Researcher: The target is a bacterial protein containing a polymerase beta nucleotidyltransferase domain.

Its sequence is: MIDTTQYSKQIVPILKRYSVPKAAFFGSVVDGKYVPGKSDIDILVQPADGMSLMDFIGLKQDIEDAIGTEVDLVSYNGMSKYIKDSILSNEQVFYETT

The starting design, an 82-residue minibinder, is: MKTLSEQIIDLAKDIFGFNDDALDEINDVLEDFINAEKKYDLLHGVMSTAKYLQKKPGTGGNLTPEEMREFRRKLIALILAQ

Backbone model:
Amino acid sequence: MIDTTQYSKQIVPILKRYSVPKAAFFGSVVDGKYVPGKSDIDILVQPADGMSLMDFIGLKQDIEDAIGTEVDLVSYNGMSKYIKDSILSNEQVFYETT
Amino acid sequence: MKTLSEQIIDLAKDIFGFNDDALDEINDVLEDFINAEKKYDLLHGVMSTAKYLQKKPGTGGNLTPEEMREFRRKLIALILAQ
């Protein structure tokens, strides 16, 4: 199993800076098929109120700069109907504000 | 003049070479997202569908990281031009 703590430790401070209330890993990182250097790190994000498209672009870049590999960010409401049930059944929430 | 949905379909066909069945699935997703209040939901709806389609047999394209980056960049530009 991949230890996702190495990534979440670096990502959480960035999420706090953007006031993101919730984030989860999904995809290969969760299902054990992750290949470092070949797979993207898939992250679901609940955007903060008032967050713009440009803010989301900045968030992706800041995470990639911090962890040194590409990430695929998807907003919770931006999941298409084709993938929603699969992602939600296997998500691993790593950050959520109370 | 082409609608945003038509421009997104043209872009997906041009960059990924998806067949008509795969383009129909993208168009189906666009019906859900083209009027989304948040522009990032439209971006993510389209991007997540394209990634899903690359894993599905018979859709046409292999999506390279370079093609995904190009598509995302051009899609963002289309969305922001509205």

What does the site look like?

Modeller: It spans a target helix bearing L53, F56, I57 and K60, strands carrying D42 and D72 to S75, and neighbouring loops, including the stretch from N77 to I83. The binder meets it with its second, third and fourth helices. All structures and outcomes here are computed predictions, not measurements. Each mutant is compared with the template, meaning the best design so far.

Researcher: What does K38D do to the starting design?

Modeller: It makes it far inferior by the score. Binder K38 lies in a loop and only grazes target G50 and M51, while aspartate just brushes M51. The charge is reversed, but such faint contacts do not explain so large a drop.

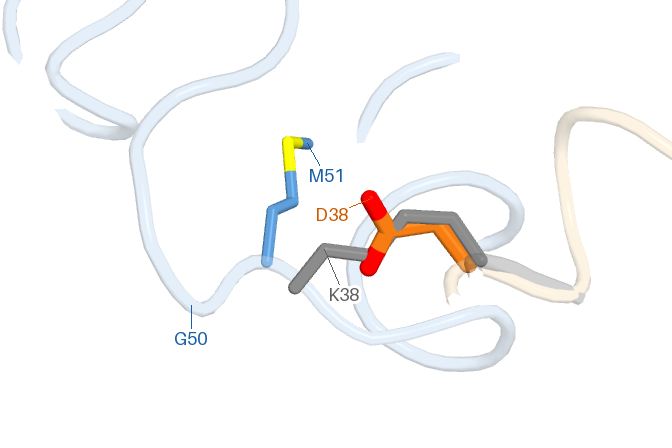
K38D beside target G50 and M51, with the old side chain gray, the new one orange and target residues blue. Here and below, any dashes link polar atoms that lie close in one sampled model; the description keeps to bonds found in a majority of the models.

Researcher: And Y40V, in the third helix?

Modeller: That mutant is far inferior. The tyrosine rests against target P47, M51, S52, L53, F56 and S75, whereas valine reaches only L53 and F56. Binder D41 and H44 also lose hydrogen bonds, although F33 gains contact with target M79. Valine is probably too short to fill this space.

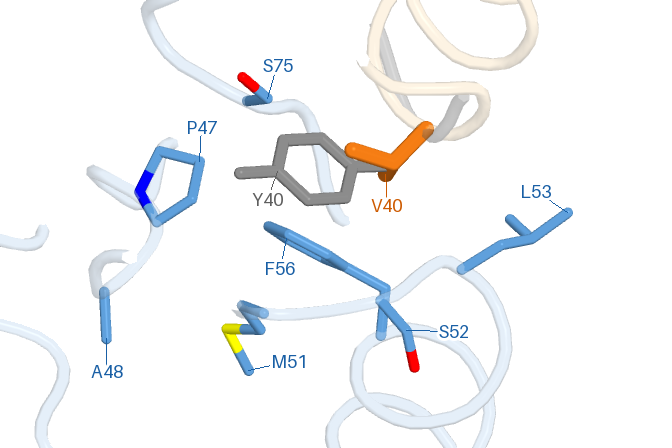
Y40V with target P47, M51, L53 and F56.

Researcher: What about Y40D?

Modeller: It too is far inferior by the score. The prediction cannot place the aspartate reliably. A small, charged group presumably suits this largely nonpolar patch much less than an aromatic ring does.

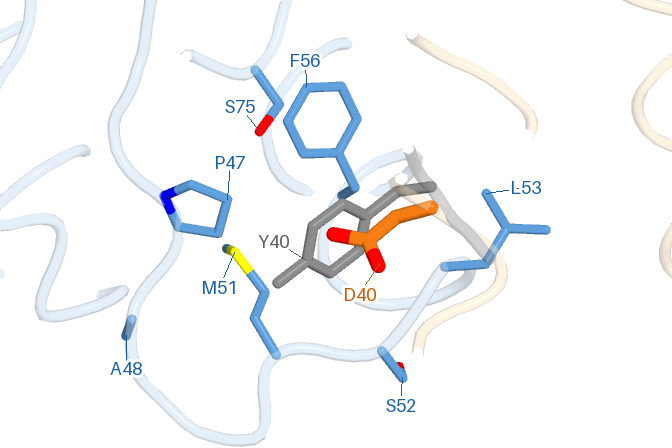
Y40D with target P47, M51, L53 and F56.

Researcher: How does D28E fare, in the second helix?

Modeller: The score is about level, so the template stays. Either acid forms a salt bridge with target K81 and a hydrogen bond to Y82, which suggests there is room for the extra length.

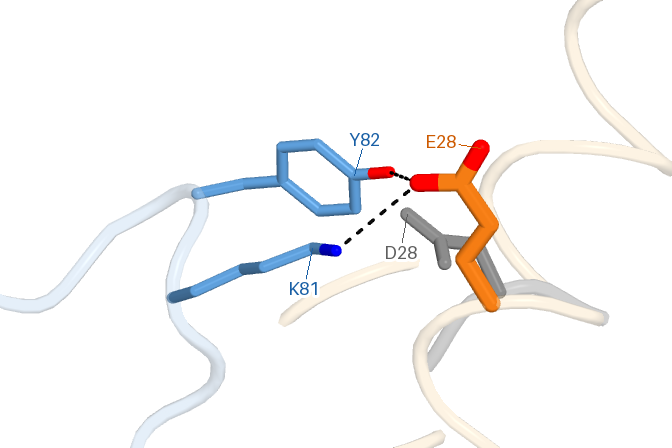
D28E beside target K81 and Y82.

Researcher: And T49H, in the third helix?

Modeller: This mutant is superior by the score and becomes the template. Histidine keeps threonine's hydrogen bond to target S80 and adds packing against S80 and Y82. Binder D28 and F33 gain packing too, while Y52 loses touch with target Y82 and binder D41 loses a hydrogen bond to the target backbone. The likely advantage is a ring that covers the loop while remaining a polar partner.

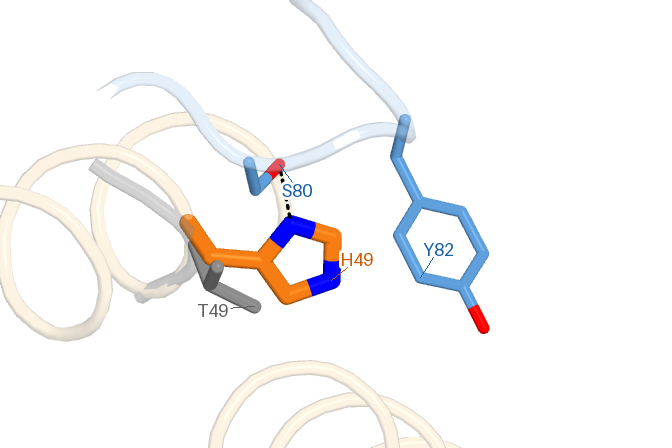
T49H beside target S80 and Y82.

Researcher: With H49 in place, what does S48W give?

Modeller: An inferior score. The third-helix serine touches target V74, and tryptophan extends to F26 and I83 as well. However, binder H44 loses packing against target G78, and binder H49 against target S80. The bulky ring may gain its contacts at its neighbours' expense.

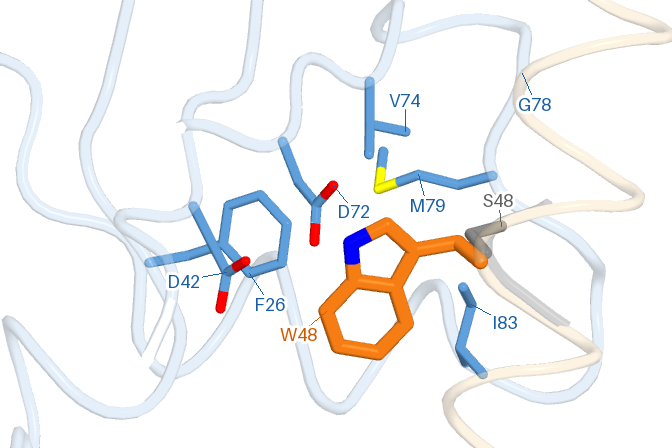
S48W with target F26, V74 and I83.

Researcher: What about L43V, on the same helix?

Modeller: It roughly ties with the template, and leucine stays. Both side chains lie against target L53, so the smaller hydrophobic group seems sufficient.

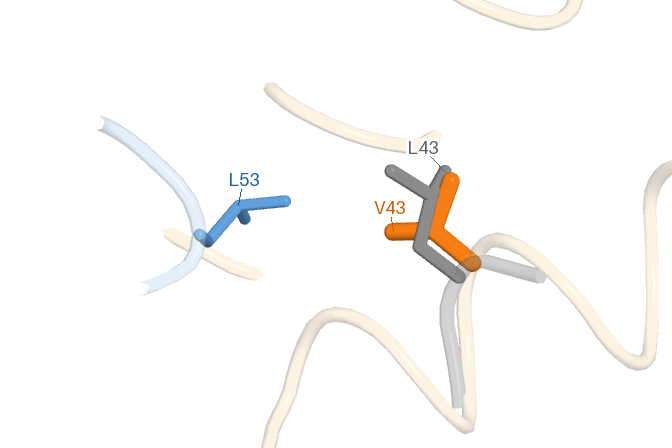
L43V beside target L53.

Researcher: Suppose D41N and R72D come together?

Modeller: The pair is inferior by the score. In the third helix, asparagine keeps aspartate's contacts with target S75, N77 and G78 and adds a hydrogen bond to the G78 backbone. In the fourth, arginine leans against target K60 despite their like charges, while aspartate finds no lasting partner. Binder H44 also loses a hydrogen bond to target S75. Lost packing may outweigh the relief of repulsion, but the mutations' effects cannot be separated.

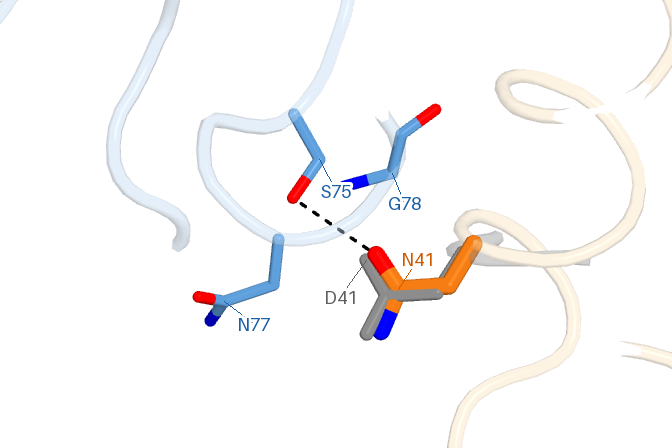
D41N with target S75, N77 and G78.

Researcher: And D28E with H44S?

Modeller: The score hardly moves, and neither is kept. Binder E28 preserves the contacts with target K81 and Y82. In the third helix, serine gives up histidine's packing against target F56 and V74 but hydrogen-bonds to the backbone of both S75 and G78. That may be a fair exchange, since D28E alone is neutral on the starting design.

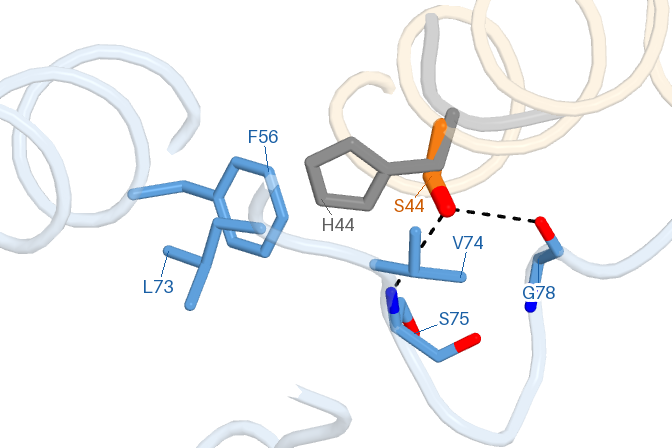
H44S with target F56, V74, S75 and G78.

Researcher: How about Y40L with K51S?

Modeller: By the score, that is far inferior. Leucine retains much of tyrosine's hydrophobic contact but misses target S52 and S75. Serine, further along the third helix, abandons lysine's salt bridges to target D40, D42 and D72. Binder H44 also loses its hydrogen bonds to target S75. Either mutation, or both, could be responsible.

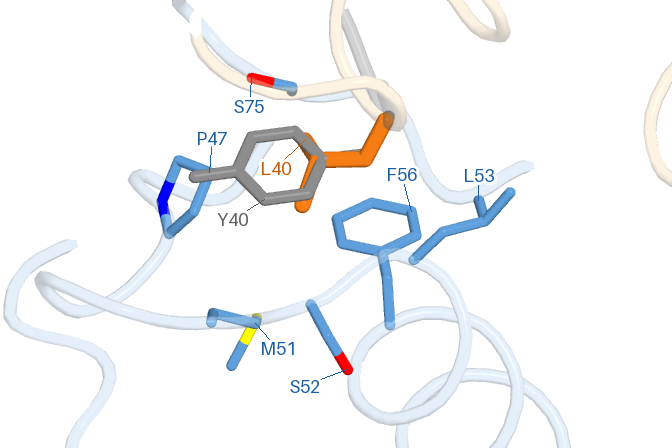
Y40L with target P47, M51, S52, L53, F56 and S75.

Researcher: What happens with R72K?

Modeller: The mutant comes out inferior. Lysine keeps a positive charge near target K60 without arginine's packing against it, and binder L43 loses contact with target L53. Plausibly the repulsion remains while the contact that offsets it disappears.

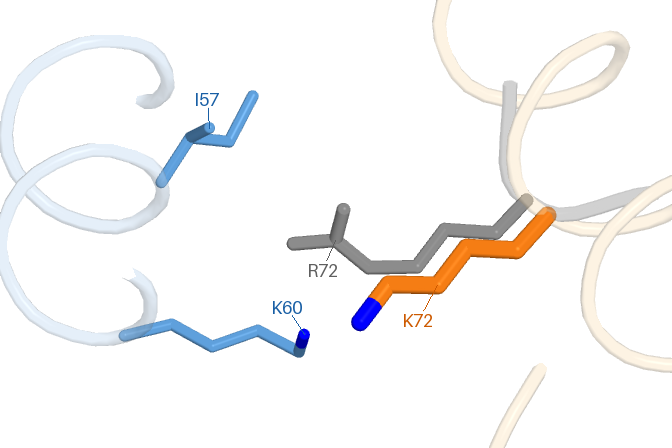
R72K beside target I57 and K60.

Researcher: And D28E combined with H49V?

Modeller: That combination is far inferior by the score. Valine still touches target Y82 but cannot replace histidine's hydrogen bond to S80, although binder S48 picks one up. Binder E28 keeps its bridge to target K81 yet loses Y82, and salt bridges elsewhere break. D28E is tolerated in other mutants, so suspicion falls on valine, without proof.

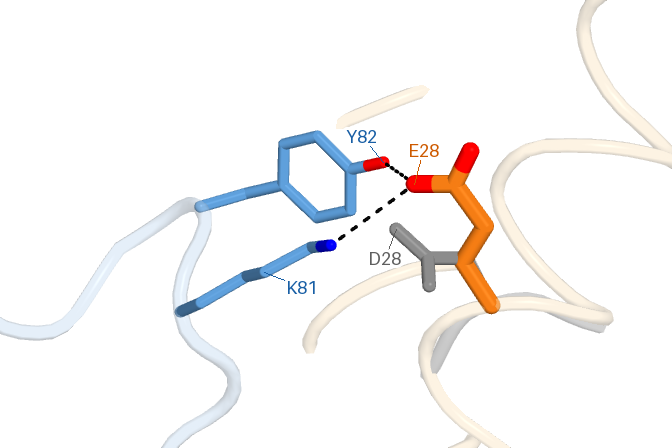
D28E with target K81 and Y82.

Researcher: What does D41G do?

Modeller: It leaves the design far inferior to the template. Aspartate hydrogen-bonds to target S75 and sits against N77 and G78, whereas glycine only skims G78. Losing those contacts is the likely cost, and glycine may also loosen the binder's helix.

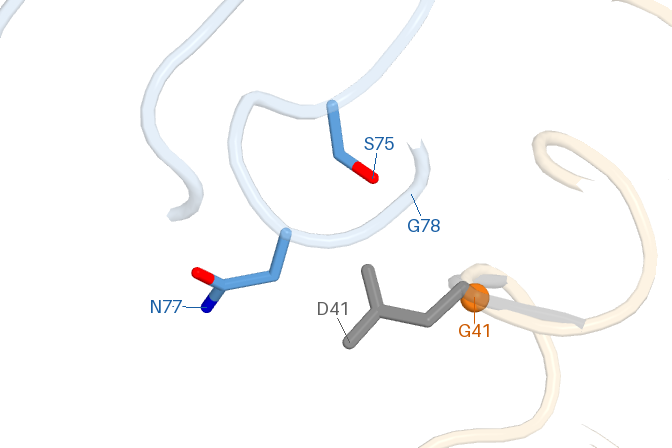
D41G with target S75, N77 and G78.

Researcher: How does H49Y compare?

Modeller: It is inferior by the score. Tyrosine lies against target Y82 and I83 but drops the hydrogen bond to S80. Binder D28 and D32 lose salt bridges to target K81, and binder E25 parts from target Y82. A ring alone is apparently not enough, so its size and the placement of its polar atoms probably matter.

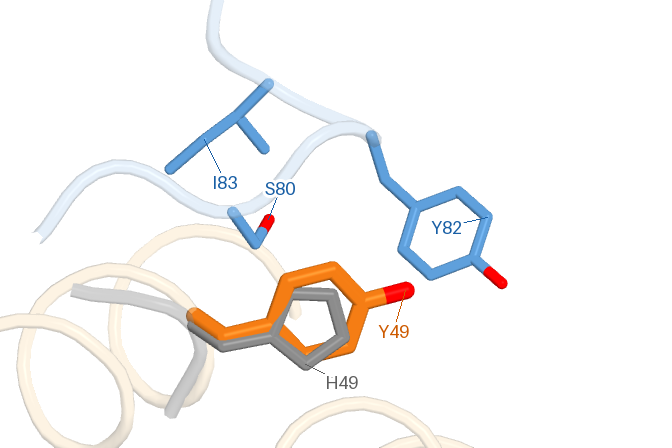
H49Y with target S80, Y82 and I83.

Researcher: What about H44S with G45A?

Modeller: The score rates this pair superior, and both mutations enter the template. Serine again trades histidine's broader packing for hydrogen bonds to the backbone of target S75 and G78. Next door, alanine keeps glycine's backbone hydrogen bond to target G78 and adds packing there. Binder K51 gains packing against target D72, though some other contacts go. Alanine generally favors helices, and the two small side chains may fit the loop snugly together. H44S is neutral when paired with D28E, which hints at a role for alanine, but no mutant isolates G45A.

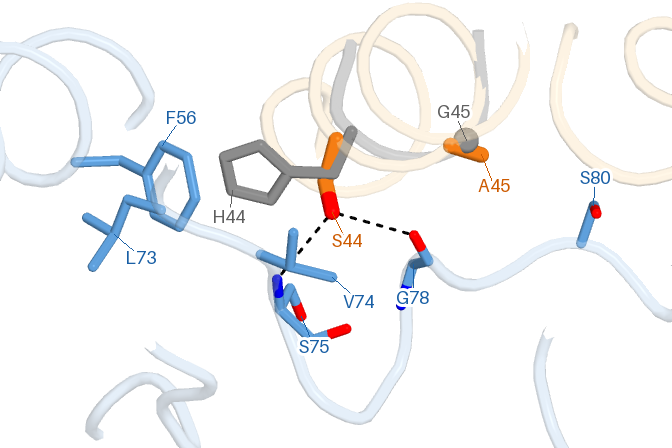
H44S and G45A with target F56, V74, S75 and G78.

Researcher: On that template, what do S44Q and H49Y give?

Modeller: A far inferior mutant. Glutamine reaches target F56 and L73, hydrogen-bonding to the L73 backbone, but forfeits serine's bonds to S75 and G78. Tyrosine keeps target Y82 and loses S80, and binder A45 loses its packing against target G78. The hold on this loop seems to slip at both positions. H49Y is already inferior alone on the earlier template, so glutamine's share is uncertain.

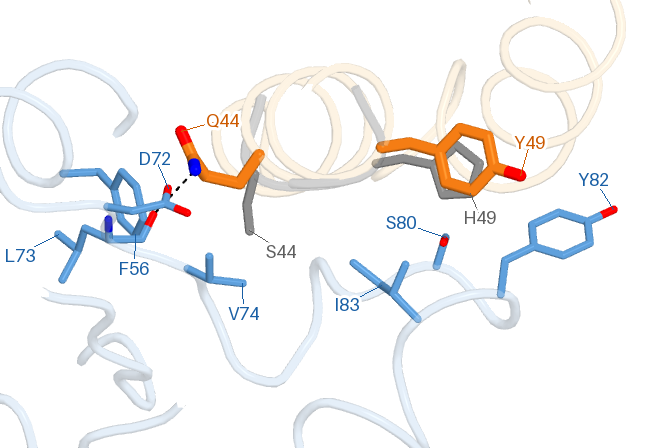
S44Q and H49Y with target F56, L73, S80 and Y82.

Researcher: Which design is best overall?

Modeller: The one carrying H44S, G45A and T49H. It is far superior to the start by the score, and its interface is predicted with confidence.

Its sequence is: MKTLSEQIIDLAKDIFGFNDDALDEINDVLEDFINAEKKYDLLSAVMSHAKYLQKKPGTGGNLTPEEMREFRRKLIALILAQ

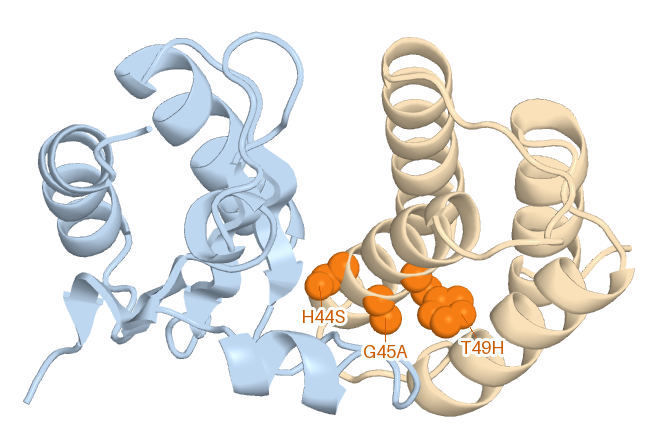
The whole final complex, with the target pale blue, the binder pale orange and side chains that differ from the start as orange spheres.

Researcher: So what does this target want from a binder?

Modeller: The predictions favor an interface centred on the binder's third helix. Position 40 wants a large aromatic such as tyrosine against target P47, M51, L53 and F56. Position 41 wants a polar side chain that hydrogen-bonds to target S75. Serine and alanine together at 44 and 45 suit the backbone around target G78, and histidine at 49 combines a hydrogen bond to target S80 with packing against Y82.

Around that core, the favored design keeps an acid at 28 for target K81, a hydrophobic residue at 43, lysine at 51 for target D42 and D72, and arginine at 72 against target K60. In the binder, the predictions argue against aspartate at 38, small or acidic residues at 40, glycine at 41, tryptophan at 48, lysine at 72, and replacements at 49 that give up the hydrogen bond to target S80.